# Tuning an antibody Fv against GINS protein PSF1

The target is the probable DNA replication complex GINS protein PSF1 (gins1) from *Dictyostelium discoideum*.

Target sequence (residues unprefixed): MFTKTAIELIKELRGTDSIPHYNDTSIKATIDEMIALYEDLIKTITEHKEQKKEPFYLQHAITFHNSINRDKRCILAYLNERLNRIKEYRWSSGQSLLPDQLKERLSQNEIQFFSEYDKILTEYNSKVGLDLTIDPQPPKELYIEVRVIKELGEVVLNSGCTVNLNLNTTHFLKRSDITNLVKNGSLEHII

Starting Fv (heavy chain H:, light chain L:, each numbered sequentially): VH: QVQLVQSGAEVKKPGASVKVSCKAFGYTFTGYYMHWVRQAPGQGLEWVGWIYPNSGGTKYAQKFQGRVTMTRDTSISTAYMELSRLRSDDTAVYYCARLGDSYRSSGFYFDYWGQGTMVTVSS VL: DIQMTQSPSSVSASVGDRVTIACRASQSISNWLNWYQQRPGKAPQLLIYAASSLQSGVPSRFSGSGSGTDFTLTINSLQPEDFATYYCQQYYSTPYTFGGGTKLEIK

Predicted starting complex, target first:
């Protein structure tokens, strides 16, 4: 029976309200089935052209074609639903980090997706101006007031904070985070 | 309704092995990690390890590495924990616990627990 | 391994009292901390996840706070059914570890 492995991928997701372990084995098996079905489809078409085949060749070709498309849709649905759950996790957790239990479940591409999605959300929060007044850190770092001389846009500081450095705006930032920007003339220290 | 039902109490001698079962009801067994946690009499909780029933993959606390084996039978929705070379300090209640997590809540917690299996190791 | 230290190890309080239980991690665990309640002879039950999120069905007199290394569980207006032992548990990394427990005794 074609497409059984692909359907089981979908059932795995529907059987849980979590992000299950990435099922690399079943994805690979489904792709291998698609390749085999494609080879059978080509063989069926070729044999019809070269040999006077019975009228059932069309039924075989349609079956292979539909099975390939079903496998493709199942894999895409599986991958897309996993990405949607990763996005919802980022919103619900409110954090840029993945706990080890979740990280172990994700593929490398999914971990990279989370990182890129987190970057987008962090940049958006900076633009709306309600990103974290993270607790003031007075002890060891000198804060300086700076004016933006060159348009820099959104900048991620060494501390991991994102700030929007638009031309002629003034900011109160840790000296250690912006030393290079002051040295290259992008920022000007205000006395 | 989710339920975990464990095998009954066991009395063992030092050096023996014990295998505790945990049968799952009311949810997709292969979709959730199953953890094992023990509690010695009058003591706190100690994590033993987990099994992922879909793949059979496991992870054990280093303290138990080499003495514990976790397995499952997906056809009867049952997880097993086997602890070998028993010592008197292995006397404890052994719980299976489902790791409940939801991408909507971002929590990772033991949402359903078995009733516990008392394992007594005495000479 | 991340060590979880609970204090106090026991507390006696009267019905209607406010009780606070502390939990400290040996390293930052962000907000990845759970609180469990265990009644005598029973399996633990989840009260709070993600440091401050109240599990469904848990009375609102329970609350959690903290982030990083220092966490608290607070019970406002203590009730007789709150007699139990309370455990914190980190889920930042394996091995998952529990605090030593705080036994709450009702006067």
């Amino acid at each position: 029976m074609f497409t059984k492995t692909a359907i089981e991928l979908i059932k795995e997701l529907r059987g849980t309200d979590s992000i299950p372990h990435y099922n690399d084995t079943s994805i690979k098996a489904t792709i291998d089935e698609m390749i085999a079905l494609y080879e059978d489809l080509i063989k069926t078409i070729t044999e019809h052209k070269e040999q006077k085949k019975e009228p059932f060749y069309l039924q075989h070709a349609i079956t292979f074609h539909n099975s390939i498309n079903r496998d493709k849709r199942c894999i895409l649905a599986y991958l897309n639903e996993r990405l949607n759950r990763i996005k919802e996790y980022r919103w619900s957790s409110g954090q840029s980090l993945l706990p080890d239990q979740l990280k172990e479940r994700l593929s490398q591409n999914e971990i990279q997706f989370f990182s890129e999605y987190d970057k987008i959300l962090t940049e958006y929060n900076s633009k709306v101006g309600l990103d974290l007044t993270i607790d003031p850190q007075p002890p060891k770092e000198l804060y300086i007031e700076v004016r933006v001389i060159k348009e820099l846009g959104e900048v991620v500081l060494n501390s991991g904070c994102t700030v929007n450095l638009n031309l002629n705006t003034t900011h109160f930032l840790k000296r250690s985070d912006i030393t290079n920007l002051v040295k290259n003339g992008s920022l000007e220290h205000i006395i | 309704q989710v339920q975990l039902v464990q095998s009954g109490a066991e009395v063992k001698k030092p050096g023996a092995s014990v295998k505790v079962s945990c049968k799952a009801f009311g949810y997709t067994f292969t979709g959730y990690y199953m953890h094992w946690v023990r509690q010695a009499p009058g003591q706190g909780l100690e994590w033993v390890g987990w099994i992922y029933p879909n793949s059979g993959g496991t992870k054990y606390a280093q303290k138990f590495q080499g003495r514990v084996t976790m397995t499952r039978d997906t056809s009867i929705s049952t997880a097993y924990m086997e602890l070998s070379r028993l010592r008197s300090d292995d006397t404890a209640v052994y719980y299976c616990a489902r790791l409940g997590d939801s991408y909507r809540s971002s929590g990772f917690y033991f949402d359903y627990w078995g009733q516990g299996t008392m394992v007594t190791v005495s000479s | 391994d991340i060590q979880m230290t609970q204090s106090p190890s026991s507390v006696s309080a009267s019905v209607g009292d406010r009780v606070t239980i502390a939990c400290r991690a040996s390293q930052s665990i962000s907000n990845w901390l759970n609180w469990y309640q265990q009644r005598p002879g029973k399996a633990p039950q989840l009260l709070i996840y993600a440091a401050s999120s109240l599990q469904s069905g848990v009375p609102s007199r329970f609350s959690g706070s903290g982030s990083g290394t220092d966490f608290t569980l607070t019970i406002n207006s203590l009730q007789p059914e709150d007699f139990a032992t309370y455990y914190c548990q980190q889920y930042y990394s394996t091995p998952y570890t529990f605090g030593g427990g705080t036994k709450l005794e009702i006067k």

All structures and outcomes here are computed predictions, and none has been measured.

## 1. L:S28D/L:N31K/L:W32Y

What happens to binding with L:S28D/L:N31K/L:W32Y? It is predicted to stay roughly unchanged, so the starting Fv remains the working design.

In CDR-L1, L:W32 lies against a target loop at Q95, L97, L98 and P99. Tyrosine covers less of it but hydrogen-bonds to Y89 and the L97 backbone, while L:K31 bonds to the S93 backbone. The new bonds may offset the lost packing. Neither residue at L:28 makes lasting contact.

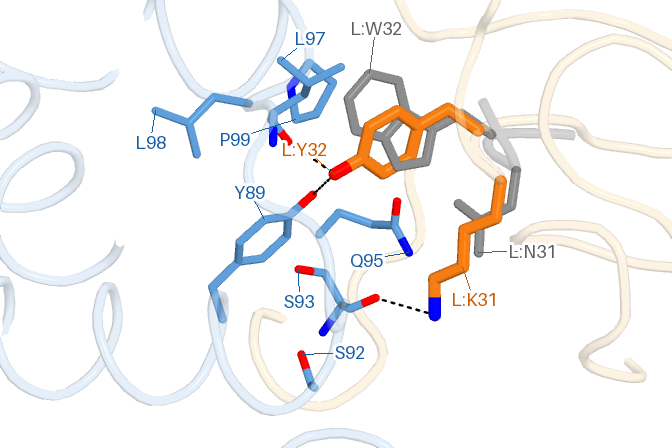
L:W32Y and L:N31K near Y89, S93, Q95 and L97, with old side chains gray, new ones orange and target residues blue. These views use one predicted model apiece and draw its polar contacts as dashes; only those that persist from model to model count as bonds in the text.

## 2. H:S102T/L:W32Y

How does H:S102T/L:W32Y fare? Modelled binding is about the same, and the working design stands.

In CDR-H3, H:S102 bonds to both the backbone and side chain of D17. Threonine keeps the backbone bond and trades the other for packing. L:Y32 again exchanges some loop coverage for a bond to the L97 backbone.

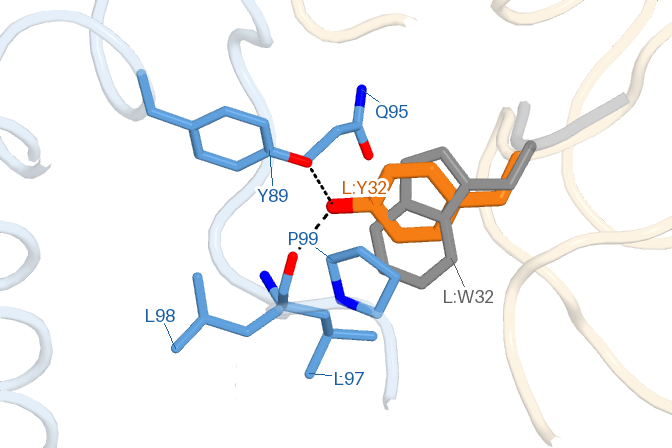
L:W32Y beside Y89, Q95 and L97 to P99.

## 3. H:Y52H/L:W32Y

If the budget covers only improvements, does H:Y52H/L:W32Y qualify? It doesn't; predicted binding falls sharply.

Beforehand, H:Y52 in CDR-H2 rests against the target's H21. The mutant cannot be placed reliably, so its contacts are unknown. L:W32Y is tolerated in the earlier mutants, which casts suspicion on the smaller, more polar histidine, though that replacement is not tested alone.

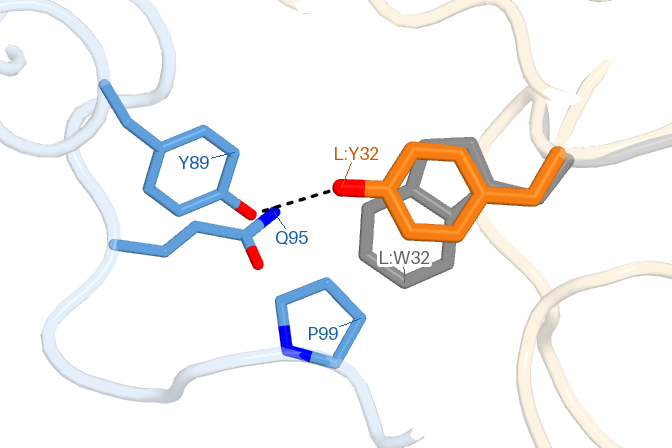
L:W32Y near Y89, Q95 and P99, with the old binder overlaid on the new pose.

## 4. L:W32F

What if we go with L:W32F? Predicted binding improves, and this becomes the working design.

Phenylalanine touches the same loop residues as tryptophan, so the smaller, nonpolar ring may simply fit this largely hydrophobic patch better. Elsewhere, H:R104 gains a salt bridge to E88, and L:N31 settles against Q95.

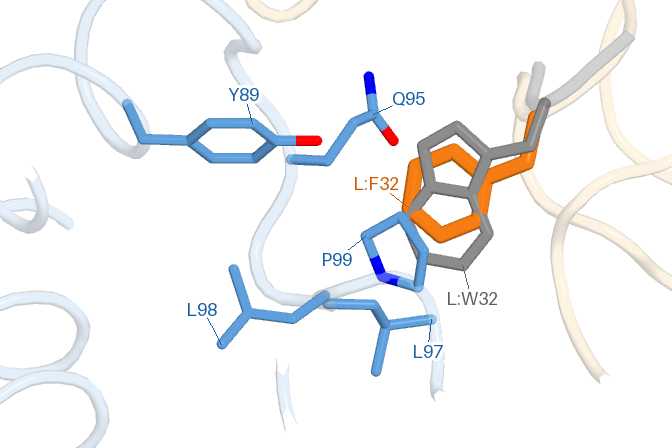
L:W32F beside Y89, Q95 and L97 to P99.

## 5. H:S102A/L:F32Y

What is the outcome of H:S102A/L:F32Y? Modelled binding is probably impaired, so neither replacement is kept.

H:S102 now only brushes D17 and Y89, and alanine makes no consistent contact. L:Y32 bonds to the L97 backbone but leaves L98, and L:S30 loses its bond to Q95. Either replacement could be responsible.

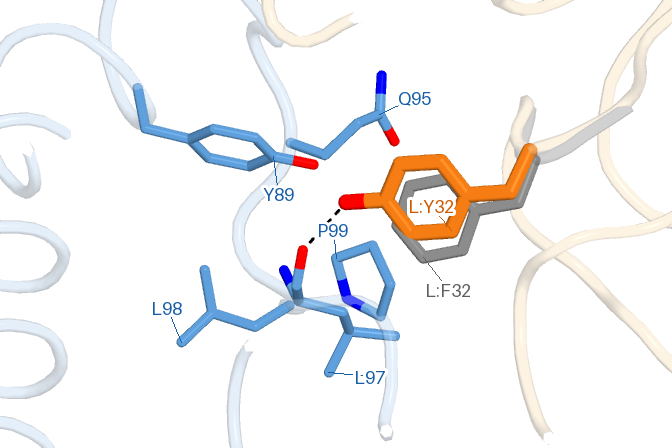
L:F32Y near Q95 and L97 to P99, with the old binder overlaid on the new pose.

## 6. L:F32Y/L:Q55E

Does L:F32Y/L:Q55E count as an improvement? No; predicted binding is probably weaker, and the working design stays.

Tyrosine retains the loop packing and adds its L97 backbone bond, while L:55 in CDR-L2 stays off the target. These local contacts don't explain a decline, though the loss of H:Y52 packing with H21 and of the H:R104 salt bridge to E88 might.

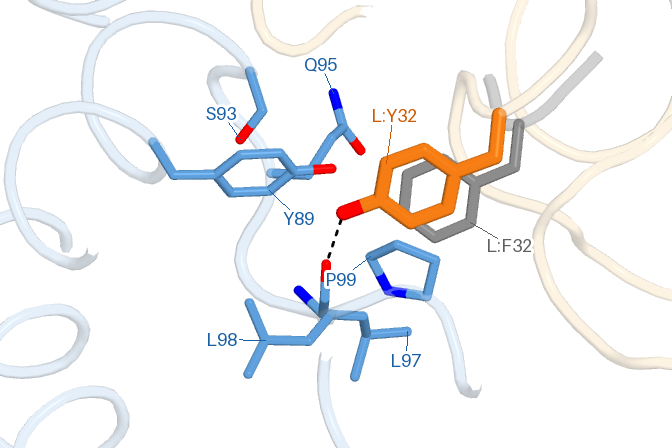
L:F32Y with Y89, S93, Q95 and L97 to P99.

## 7. L:S28D/L:F32Y

What does L:S28D/L:F32Y do to binding? It weakens in the model, so the mutant is dropped.

L:28 again has no lasting partner. L:Y32 bonds to Y89 and the L97 backbone but gives up L98. Its hydroxyl must shed water to make those bonds, which may cost more than they return.

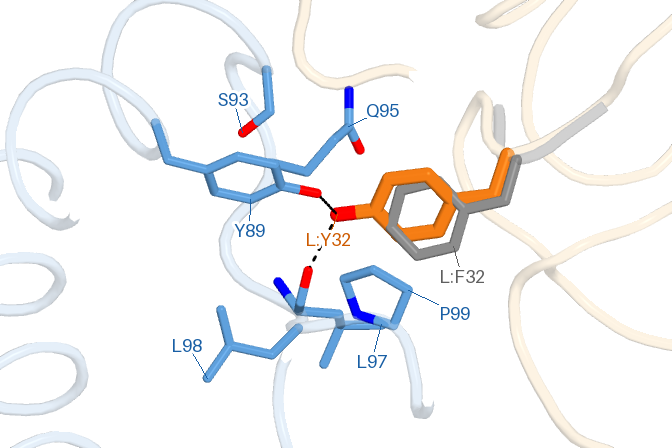
L:F32Y among Y89, S93, Q95 and L97 to P99.

## 8. H:L99Q/H:S105N/L:S30G

How does H:L99Q/H:S105N/L:S30G turn out? Predicted binding is improved, and all three replacements enter the working design.

In CDR-H3, H:L99 only grazes Q101 and R105, whereas glutamine's amide hydrogen-bonds to Q101. H:105 skims S92 before and after. Glycine at L:30 gives up serine's bond to Q95, but neighbouring L:N31 gains bonds to S93 and Q95, perhaps because the loop can bend more freely. H:Y33 gains a bond to H21 and leaves R105, and H:F108 leaves P99. No single replacement can take the credit.

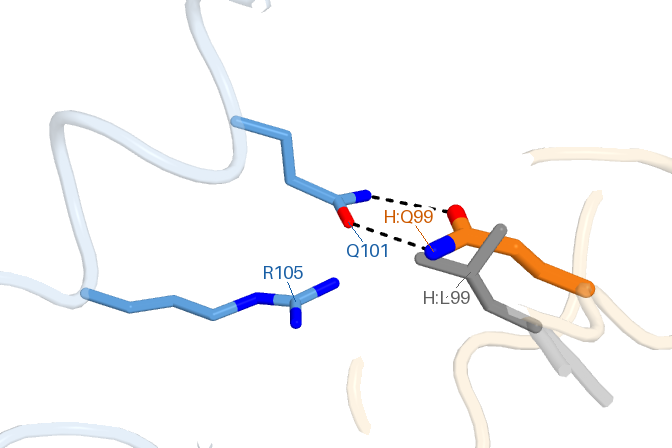
H:L99Q beside Q101 and R105.

## 9. H:Q99L/H:N105S/L:F32Y

Would H:Q99L/H:N105S/L:F32Y make a shortlist of stronger binders? No; computed binding slips slightly.

Leucine sits against Q101 but cannot keep glutamine's hydrogen bond, and H:105 remains peripheral. L:Y32 trades L98 packing for the L97 backbone bond, while L:Y91 and L:Y92 lose contact with P99 and L98, respectively. The small cost may be shared among the replacements.

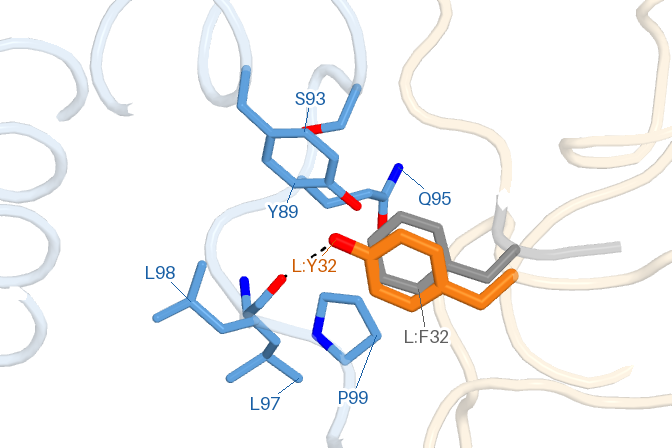
L:F32Y near Y89, S93, Q95 and L97 to P99.

## 10. H:Q99L/L:G30S/L:F32Y

What happens with H:Q99L/L:G30S/L:F32Y? Predicted binding gets weaker, leaving the working design in place.

Leucine again loses the Q101 bond, and tyrosine again leaves L98. L:S30 recovers its bond to Q95, but the L:N31 backbone loses its own. The drop is clearer than in the previous mutant, which hints that glycine helps, although the two also differ at H:105.

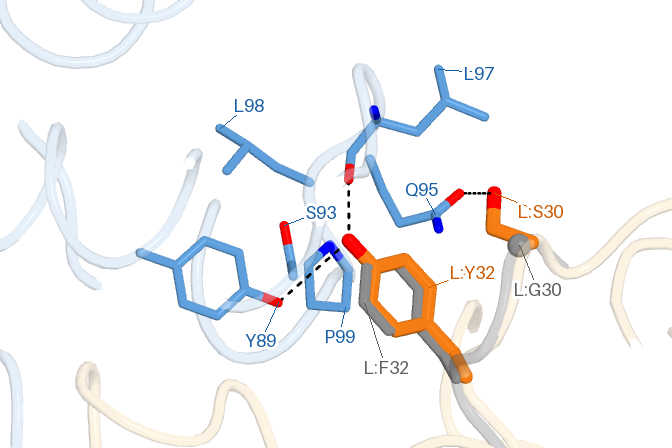
L:F32Y and L:G30S near S93, Q95 and L97, with the old binder overlaid on the new pose.

## 11. L:G30K

How does binding respond to L:G30K? It is predicted to suffer, so glycine stays.

Lysine lies against Q95 and L97, which glycine hardly reaches, and CDR-L3 gains contacts with D100. However, H:S102 loses its bonds to D17, and H:Y103 leaves S18. The long side chain may shift the Fv at the expense of CDR-H3.

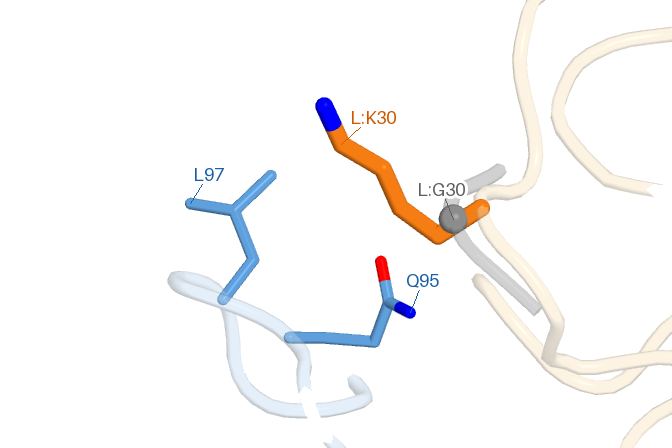
L:G30K beside Q95 and L97.

## 12. H:S106A/L:Y96W

If only gains count, does H:S106A/L:Y96W make the cut? It doesn't; modelled binding is essentially flat.

Alanine at H:106 preserves serine's packing with Y89, S92 and S93, but a backbone bond to S92 disappears. In CDR-L3, either ring at L:96 only brushes Q101.

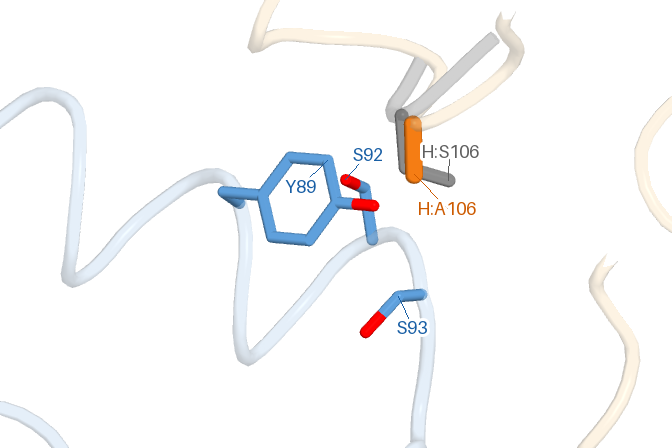
H:S106A beside Y89, S92 and S93.

## 13. L:Y96W

What happens with L:Y96W alone? Predicted binding improves slightly, and the replacement joins the working design.

Tryptophan, like tyrosine, scarcely meets Q101, so the benefit may be indirect. H:F108 trades Q101 for the more hydrophobic Y89 and P99, while L:F32 leaves L98. The previous mutant shows these shifts too, suggesting that H:S106A cancels a small gain.

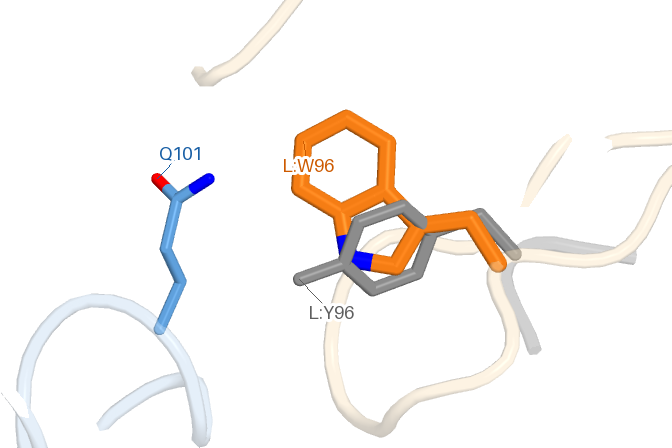
L:Y96W beside Q101.

## 14. H:Q99N/H:Y103N/L:F32M

What is the effect of H:Q99N/H:Y103N/L:F32M? Predicted binding is severely impaired, and the mutant is discarded.

In the working design, H:Y103 nestles among D17, S18, I19, R85 and E88, a surface asparagine is probably too small to cover. H:Q99N shortens the side chain that reaches Q101, and L:F32M removes the ring lying on the target loop. With no reliable model of the complex, their effects cannot be separated.

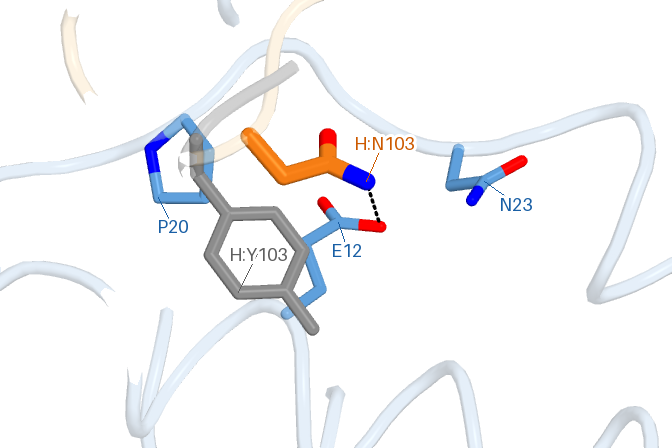
H:Y103N with E12, P20 and N23, with the old binder overlaid on the new pose.

## What PSF1 wants from a binder

The best design is mutant 13, which carries H:L99Q/H:S105N/L:S30G/L:W32F/L:Y96W and is predicted to bind far better than the start.

Final sequence: VH: QVQLVQSGAEVKKPGASVKVSCKAFGYTFTGYYMHWVRQAPGQGLEWVGWIYPNSGGTKYAQKFQGRVTMTRDTSISTAYMELSRLRSDDTAVYYCARQGDSYRNSGFYFDYWGQGTMVTVSS VL: DIQMTQSPSSVSASVGDRVTIACRASQSIGNFLNWYQQRPGKAPQLLIYAASSLQSGVPSRFSGSGSGTDFTLTINSLQPEDFATYYCQQYYSTPWTFGGGTKLEIK

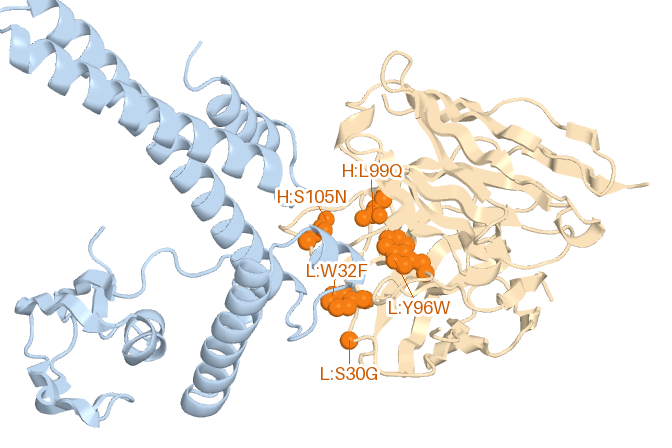
The final complex, with the target pale blue, the binder pale orange and side chains that differ from the start as orange spheres.

The predictions favor an interface built around CDR-H3. Aromatic H:Y103 spans the D17 loop and the helical residues R85 and E88, while H:F108 covers Y89, P99 and L102. Complementary charges surround them: H:R104 pairs with D17 and E88, H:D101 with R105, and H:K59 with E104. Apart from H:Y103, these positions are never varied, so their roles are inferred from contacts alone.

Along the Q95 to P99 loop, the model prefers phenylalanine at L:32 to tryptophan, and apparently to tyrosine despite its extra hydrogen bonds. It favors glutamine at H:99, asparagine at H:105 and glycine at L:30 as a set, with slight preferences for tryptophan at L:96 and serine at H:106. It argues against lysine at L:30 and, on the evidence of combined replacements only, against giving up the tyrosines at H:52 and H:103 or the ring at L:32.